A nanobody against a clostridial XRE family transcriptional regulator

The site on this target, an XRE family transcriptional regulator from Clostridia, posed the problem of covering an uneven, largely nonpolar surface. Hydrocarbon side chains from its helices and loops lay among charged residues and backbone amides, so a binder had to exclude water without leaving polar groups unpaired. All structures and outcomes here were computed rather than measured, and any effect on binding, however reasonable, remains a prediction.

Target: MEVYKVIGCEMKNKGVTQTWVVNEANALDKSLNLTNNKLSAILSGKRKIAGEEFIALCRVLGLETHNFISKEKNASKAS

Starting nanobody: QVQLQESGGGLVQAGGSLRLSCAVSGSISIIILMDWYRQAPGKQRELVASLFLDTITDYADSVKGRFTITRDNAKNTVYLQMNSLKPEDTAVYYCHALILDVGDDYDFEDYWGQGTQVTVSS

Predicted starting complex, target first:
């Protein structure tokens, strides 16, 4: 199972556009600097998804990423 | 840094059930993908079941409706419930994980278990 394909399928299932996803992801993580071109390349497998991009995309799409966390990295940015 | 340990294999009569477990230990951040593969004697290793995070599942056609993959976050363990077992299900079953390490560089890493034997007698 390819991670980028699952993300693409979830976008279709939720009926969201690439532009909307890019805007929401950048709103969640200001340092992300995602673009339509970058997201398109990710969804076609031409560009590897970075870990920070994956986390932001999952949050935008409502996919839970706090499955097996042994350190509190995610919690450090609650404020 | 991460280890996968399968358990729950064994000998069972056709029509019976087994539950495989894959315990994940070590420095884990986020388990992205948990898969079960199997390899029968003289055959290629094949994907049996796949779980993306804890929501999206996919199954090989030969096991659909009989096998169920689930995850227990409290125990860091993924399960394969195998019902209505057939002799054709006889194989070594392997656990595979894709893990996002949220350390300094957020790397994706693949891990494999050593395998557990499942034997289904007629």
């Amino acid at each position: 199972m390819e991670v980028y394909k699952v993300i693409g399928c979830e976008m279709k299932n939720k009926g969201v556009t690439q532009t909307w996803v890019v805007n929401e992801a950048n709103a969640l993580d200001k340092s992300l600097n995602l673009t339509n071109n970058k997201l398109s390349a990710i969804l076609s497998g031409k560009r590897k998804i970075a870990g920070e991009e994956f986390i932001a995309l999952c949050r935008v799409l409502g996919l839970e990423t706090h499955n097996f966390i042994s350190k509190e990295k995610n919690a450090s940015k609650a404020s | 840094q991460v280890q996968l340990q399968e358990s729950g294999g064994g000998l069972v009569q056709a029509g019976g059930s087994l539950r495989l477990s894959c315990a994940v230990s070590g420095s884990i951040s986020i388990i992205i993908l948990m898969d079960w593969y199997r390899q029968a004697p003289g055959k290629q290793r094949e994907l049996v079941a796949s779980l993306f995070l804890d929501t999206i599942t996919d199954y090989a056609d030969s096991v659909k409706g009989r096998f169920t993959i689930t995850r227990d976050n409290a125990k860091n363990t993924v399960y394969l419930q195998m019902n209505s077992l057939k002799p054709e299900d006889t194989a070594v079953y392997y656990c595979h994980a894709l893990i996002l390490d949220v350390g300094d560089d957020y790397d994706f890493e693949d891990y494999w278990g050593q395998g557990t034997q499942v034997t289904v007698s007629s």

Numbering is sequential along each chain, rather than by an antibody scheme. Each round edited the parent, meaning the best nanobody so far.

Round 1. The edits p.Ile30Asn, p.Phe52Tyr and p.Ile56Leu replaced CDR1 Ile30, which lay against target Ile55 and Thr65; CDR2 Phe52, which met target Met1, Val3, Val6 and Phe54; and peripheral Ile56. The variant was far inferior by the score and was discarded. No reliable binding mode emerged, perhaps because an amide and a hydroxyl entered nonpolar surroundings.

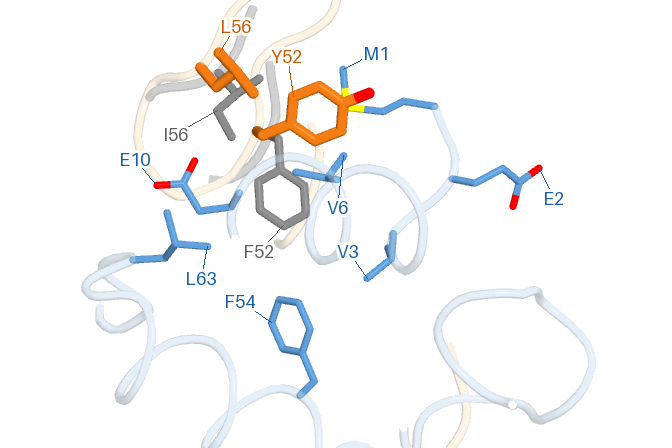
Edits p.Phe52Tyr and p.Ile56Leu, overlaid on the parent's pose near target Met1, Val6 and Phe54, with old side chains gray, new ones orange and target residues blue. These views use one predicted model apiece and draw its polar contacts as dashes; the text counts only contacts that most of the models share.

Round 2. Next came p.Ile30Val, p.Leu33Ile and p.Ile56Leu, where Ile30 met target Ile55 and Thr65, Leu33 covered target Met1, and Ile56 grazed target Val6. The set was predicted to be harmless, and the parent stayed. Val30 lost target Ile55, Ile33 kept Met1, and Leu56 settled against Val6, so small gains and losses may have cancelled.

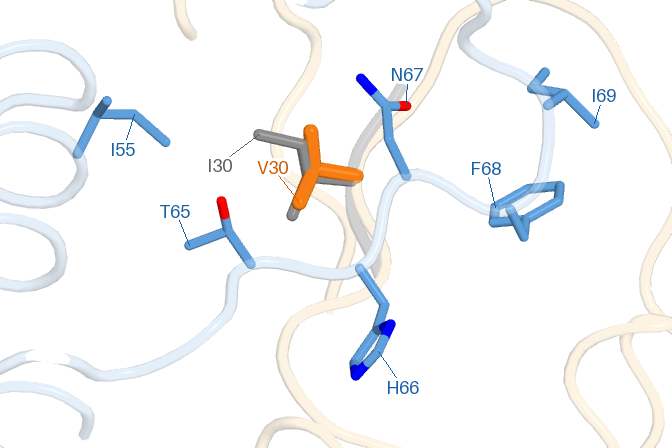
Edit p.Ile30Val beside target Ile55, Thr65 and Asn67.

Round 3. Here p.Ile30His altered the same contact with target Ile55 and Thr65, while p.Phe108Tyr replaced a CDR3 ring resting on target Ile49, Gly51 and Phe54. The pair underperformed badly in silico and was dropped. The complex could not be modelled confidently; either added polar group may have been costly to bury.

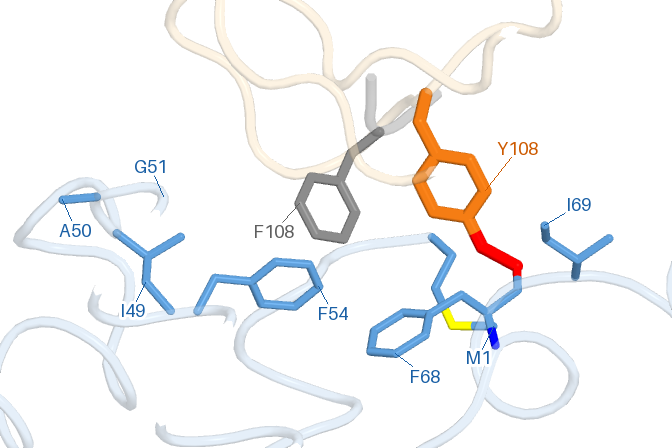
Edit p.Phe108Tyr near target Ile49, Gly51 and Phe54.

Round 4. In CDR1, p.Ile28Val and p.Ser29Asn changed a residue whose backbone hydrogen-bonded to target Ser70 and another that brushed target Phe68 and Ile69. The calculation was essentially indifferent, leaving the parent in place. Val28 leaned on target Ser70 and Asn29 skimmed Phe68, suggesting some latitude at this edge.

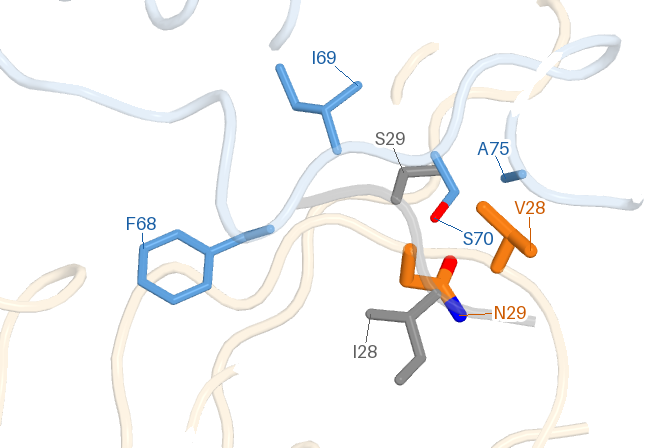
Edits p.Ile28Val and p.Ser29Asn beside target Phe68, Ile69 and Ser70.

Round 5. The edits p.Ser27Ala, p.Ser50Asn and p.Leu53Asn replaced serines lightly touching target Ser70 and Met1, respectively, and a leucine against target Leu63. They were expected to hurt greatly and were not kept. No dependable pose resulted, possibly because asparagine made a poor partner for target methionine or leucine.

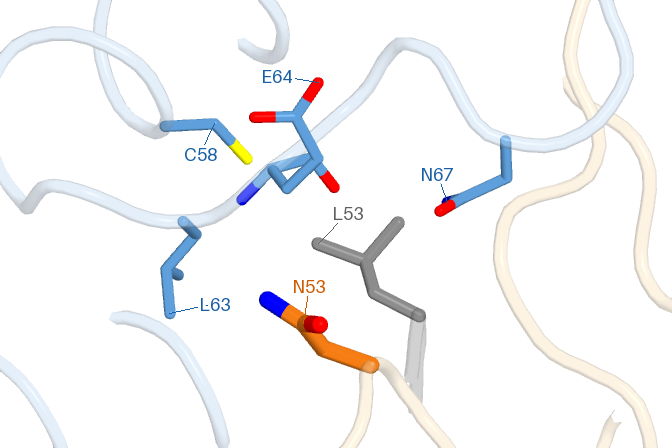
Edit p.Leu53Asn, overlaid on the parent's pose near target Cys58 and Leu63.

Round 6. The edit p.Leu33Ile, at the contact with target Met1, accompanied p.Leu98Tyr in CDR3, where leucine only just reached target Val3. The variant was superior by the score and became the parent. Ile33 retained target Met1, and Tyr98 rested against Val3. The longer ring plausibly filled a gap, although neither edit was tested alone.

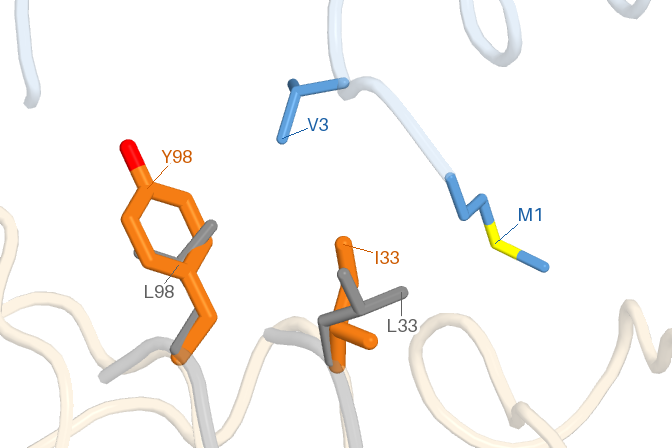
Edits p.Leu33Ile and p.Leu98Tyr beside target Met1 and Val3.

Round 7. Within CDR1, p.Gly26Gln replaced a glycine skirting target Phe68 and Ser70, and p.Ile32Leu an isoleucine against target Phe54. The calculation strongly disfavored the pair, which was set aside. With no trustworthy pose, the cause was uncertain; the loop may have needed glycine's flexibility or a β-branched residue at 32.

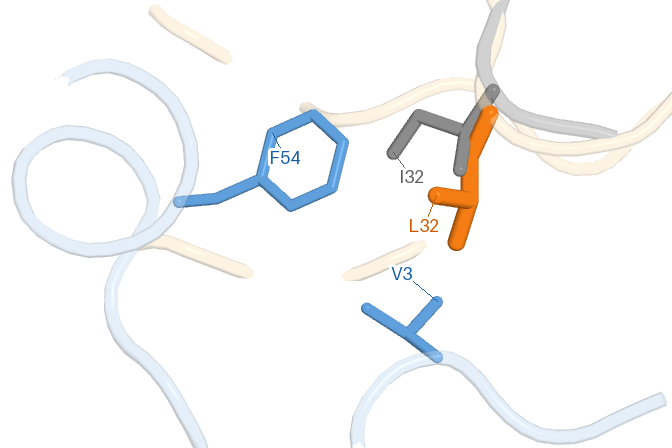
Edit p.Ile32Leu, overlaid on the parent's pose near target Val3 and Phe54.

Round 8. The edits p.Phe52Leu, p.Leu53Lys and p.Phe108Leu addressed contacts with the target's Met1–Val3–Val6–Phe54 cluster, its Leu63 and Thr65, and its Ile49–Gly51 stretch, respectively. They were predicted to be very harmful and were rejected. No convincing complex formed, perhaps because two broad rings were removed while a charge was introduced.

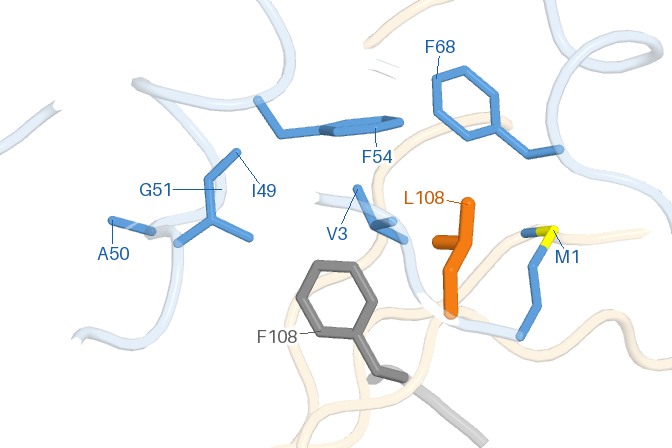
Edit p.Phe108Leu near target Ile49, Ala50 and Gly51.

Round 9. With p.Ile28Val, p.Ile33Thr and p.Phe52His, the residues replaced were one grazing target Phe68, one covering target Met1, and the ring in the Met1 cluster. This variant fell far below the parent in silico and was abandoned. Its placement was unresolved. Since Val28 had been tolerated earlier, polarity near target Met1 was the likelier cause.

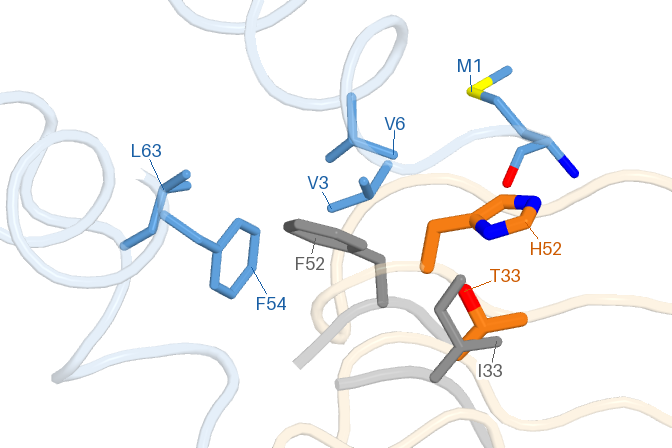
Edits p.Phe52His and p.Ile33Thr near target Met1, Val3, Val6 and Phe54.

Round 10. The edits p.Gly26Ser and p.Ile31Thr replaced the glycine near target Phe68 and Ser70 and an isoleucine with no persistent target contact in this parent. Inferior by the score, the variant was not retained. Both new residues touched the target lightly. Binder Ser29 switched its backbone hydrogen bond from target Phe68 to Ser70, and binder Ile30 left target Ile55, suggesting that CDR1 had slipped.

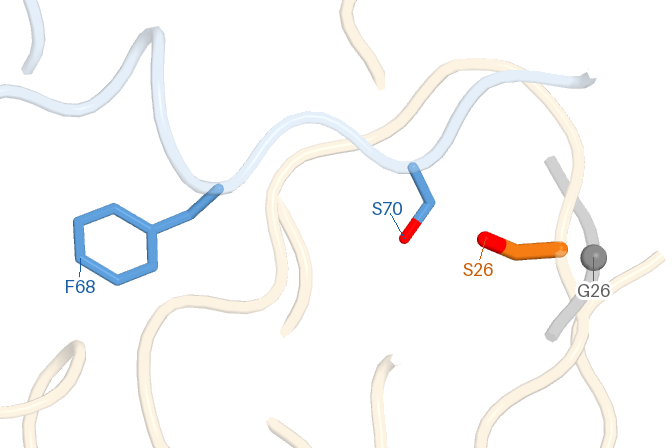
Edit p.Gly26Ser beside target Phe68 and Ser70.

Round 11. The set p.Ser29Phe, p.Ile32Val and p.Val102Phe changed a serine backbone-bonded to target Phe68, the isoleucine against target Phe54, and a CDR3 valine scarcely reaching target Ile55. It outperformed the parent in silico and replaced it. Phe29 kept the bond and added side-chain contact with target Phe68, Val32 retained Phe54, and Phe102 covered Ile55. Binder Ser27 and Asp54 gained hydrogen bonds to target Ser70 and His66, respectively. Greater nonpolar burial probably contributed, though credit could not be divided.

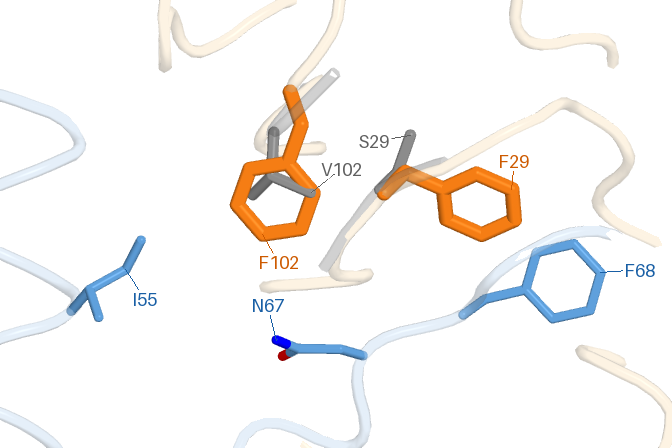
Edits p.Ser29Phe and p.Val102Phe beside target Ile55, Asn67 and Phe68.

Round 12. Here p.Phe52Tyr and p.Tyr98Gln altered the ring in the target's Met1 cluster and the ring against target Val3. The pair was strongly disfavored by the calculation and went no further. No credible pose was obtained; both edits plausibly made the cover over target Val3 too polar.

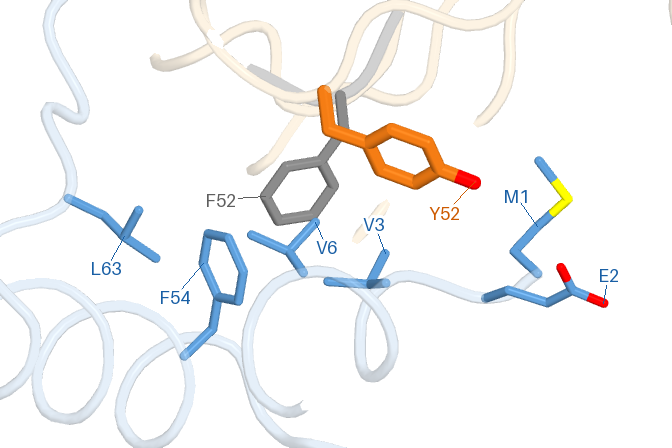
Edit p.Phe52Tyr near target Met1, Val3, Val6 and Phe54.

Round 13. The edits p.Ile30Val, p.Leu100Asp and p.Phe102Trp replaced residues touching, in turn, target Thr65 and Asn67, Gly51 and Ile55, and Ile55 alone. They were expected to hurt severely, so the parent stood. The binder could not be placed reliably. A carboxylate against nonpolar surface was the clearest suspect, though tryptophan's bulk may also have mattered.

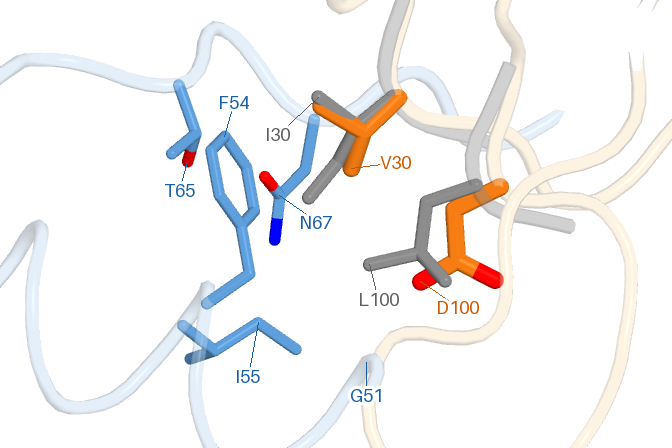
Edits p.Ile30Val and p.Leu100Asp, overlaid on the parent's pose near target Gly51, Ile55 and Thr65.

Round 14. In p.Leu51Asn, p.Tyr106Arg and p.Phe108Trp, the original residues respectively brushed target Met1, lay over Gly51 and Glu52, and covered Ile49–Gly51 and Phe54. The variant proved far inferior by the score and was discarded. Trp108 hydrogen-bonded to the target Ile49 backbone and Arg106 met Gly51 and Ile55, but the pose moved, losing the bonds to target Ser70 and His66. The larger ring may have displaced the binder.

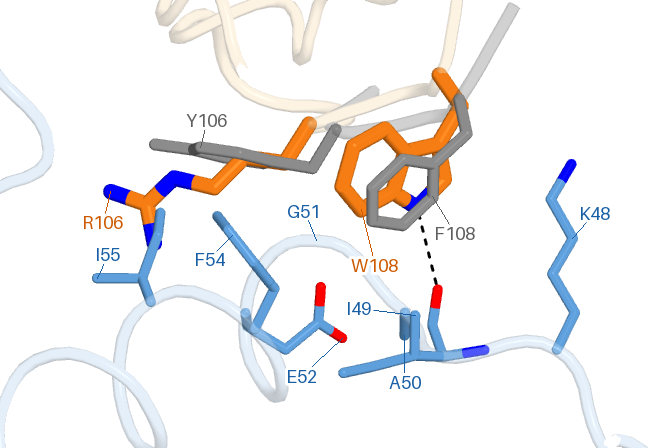
Edits p.Phe108Trp and p.Tyr106Arg near target Lys48, Ile49, Gly51 and Ile55.

Round 15. The edits p.Asp35Trp and p.Ser50Ala replaced an aspartate lacking stable target contact and a serine against target Met1. Predicted to be helpful, both were carried forward. Trp35 lightly touched target Met1, Ala50 maintained that contact, and binder Ile30 regained target Ile55. A less polar setting for the methionine was a plausible explanation.

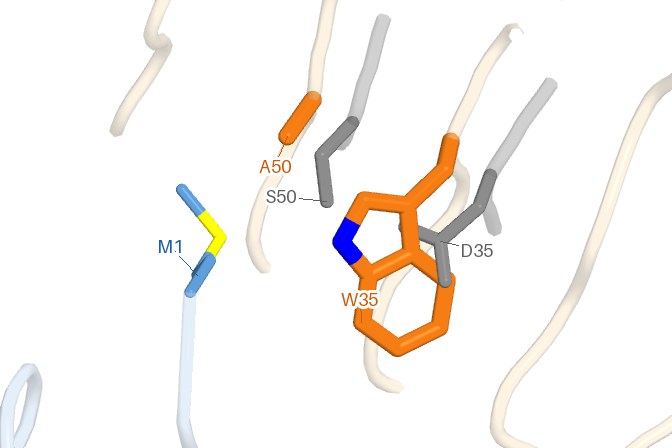
Edits p.Ser50Ala and p.Asp35Trp beside target Met1.

Round 16. The reversion p.Ile33Leu, against target Met1, was paired with p.Ile56Leu, which lay loosely near target Met1, Val6 and Glu10. The variant underperformed markedly in silico and was dropped. Leu33 extended to target Glu2 and Val3, Leu56 met Met1 and Val6, and the pose shifted, moving binder Phe29's backbone bond from target Phe68 to Ser70. Both leucines had been accommodated before, and the contacts did not fully explain so large a loss.

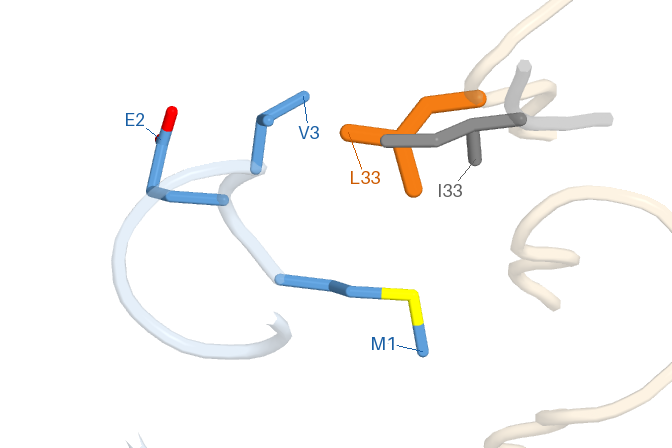
Edit p.Ile33Leu beside target Met1, Glu2 and Val3.

Round 17. The edits p.Phe29Tyr and p.Phe52Tyr added hydroxyls to the rings against target Phe68 and the Met1 cluster. They were predicted to be very harmful and were rejected. In a shifted pose, Tyr29 left target Phe68 for Ile55 and Ile69, while Tyr52 hydrogen-bonded to the Met1 backbone but lost Val3 and Phe54. The new bond apparently did not repay the lost packing.

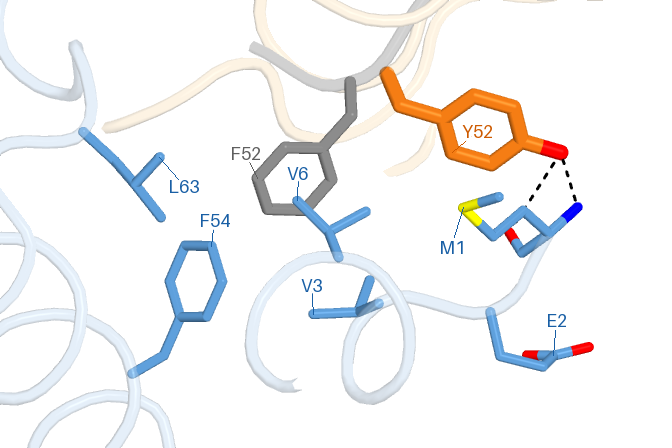
Edit p.Phe52Tyr beside target Met1, Val3, Val6 and Phe54.

Round 18. In CDR3, p.Tyr106Trp and p.Phe108Asp replaced the ring over target Gly51, Glu52 and Ile55 and the ring over Ile49–Gly51 and Phe54. The calculation heavily disfavored them, and the parent remained. Neither new residue held a lasting contact, and the binder shifted. A salt bridge from binder Glu109 to target Lys48 seemingly could not replace the aromatic cover.

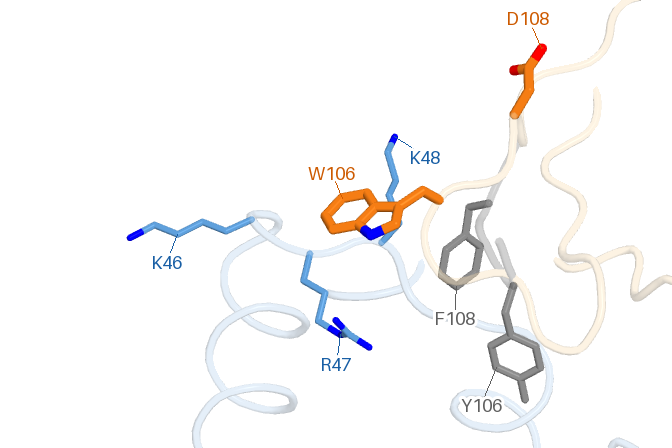
Edits p.Phe108Asp and p.Tyr106Trp, with the parent overlaid on the new pose near target Lys46, Arg47 and Lys48.

The best design, from round 15, carried p.Ser29Phe, p.Ile32Val, p.Leu33Ile, p.Asp35Trp, p.Ser50Ala, p.Leu98Tyr and p.Val102Phe. It was far superior to the start by the score, although its predicted interface was only moderately confident.

Final nanobody: QVQLQESGGGLVQAGGSLRLSCAVSGSIFIIVIMWWYRQAPGKQRELVAALFLDTITDYADSVKGRFTITRDNAKNTVYLQMNSLKPEDTAVYYCHAYILDFGDDYDFEDYWGQGTQVTVSS

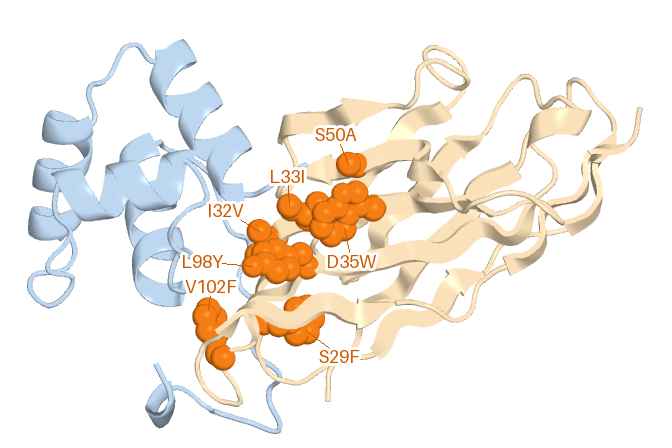
The whole final complex, with the target pale blue, the binder pale orange and side chains differing from the start as orange spheres.

The predictions favored broad nonpolar cover of this target. Its Met1–Val3–Val6–Phe54 cluster was best served by binder Phe52, supported by aliphatic Val32, Ile33 and Ala50 and aromatic Tyr98. The target's Ile49–Ile55 stretch suited binder Leu100 and the rings of Phe102, Tyr106 and Phe108, with Ile30 also reaching target Ile55. Along the target's His66–Ser70 loop, the favored arrangement placed binder Phe29 against Phe68, with hydrogen bonds from the backbones of binder residues 27 and 29 and from binder Asp54 and Asn73.

Because edits always came in groups, the cautions are inferences. The predictions argued against polar or charged replacements at binder positions 30, 33, 53 and 100, against exchanging Phe52 or Phe108 even for tyrosine, and against replacing Gly26. New polar contacts were not favored when they came with a displaced pose.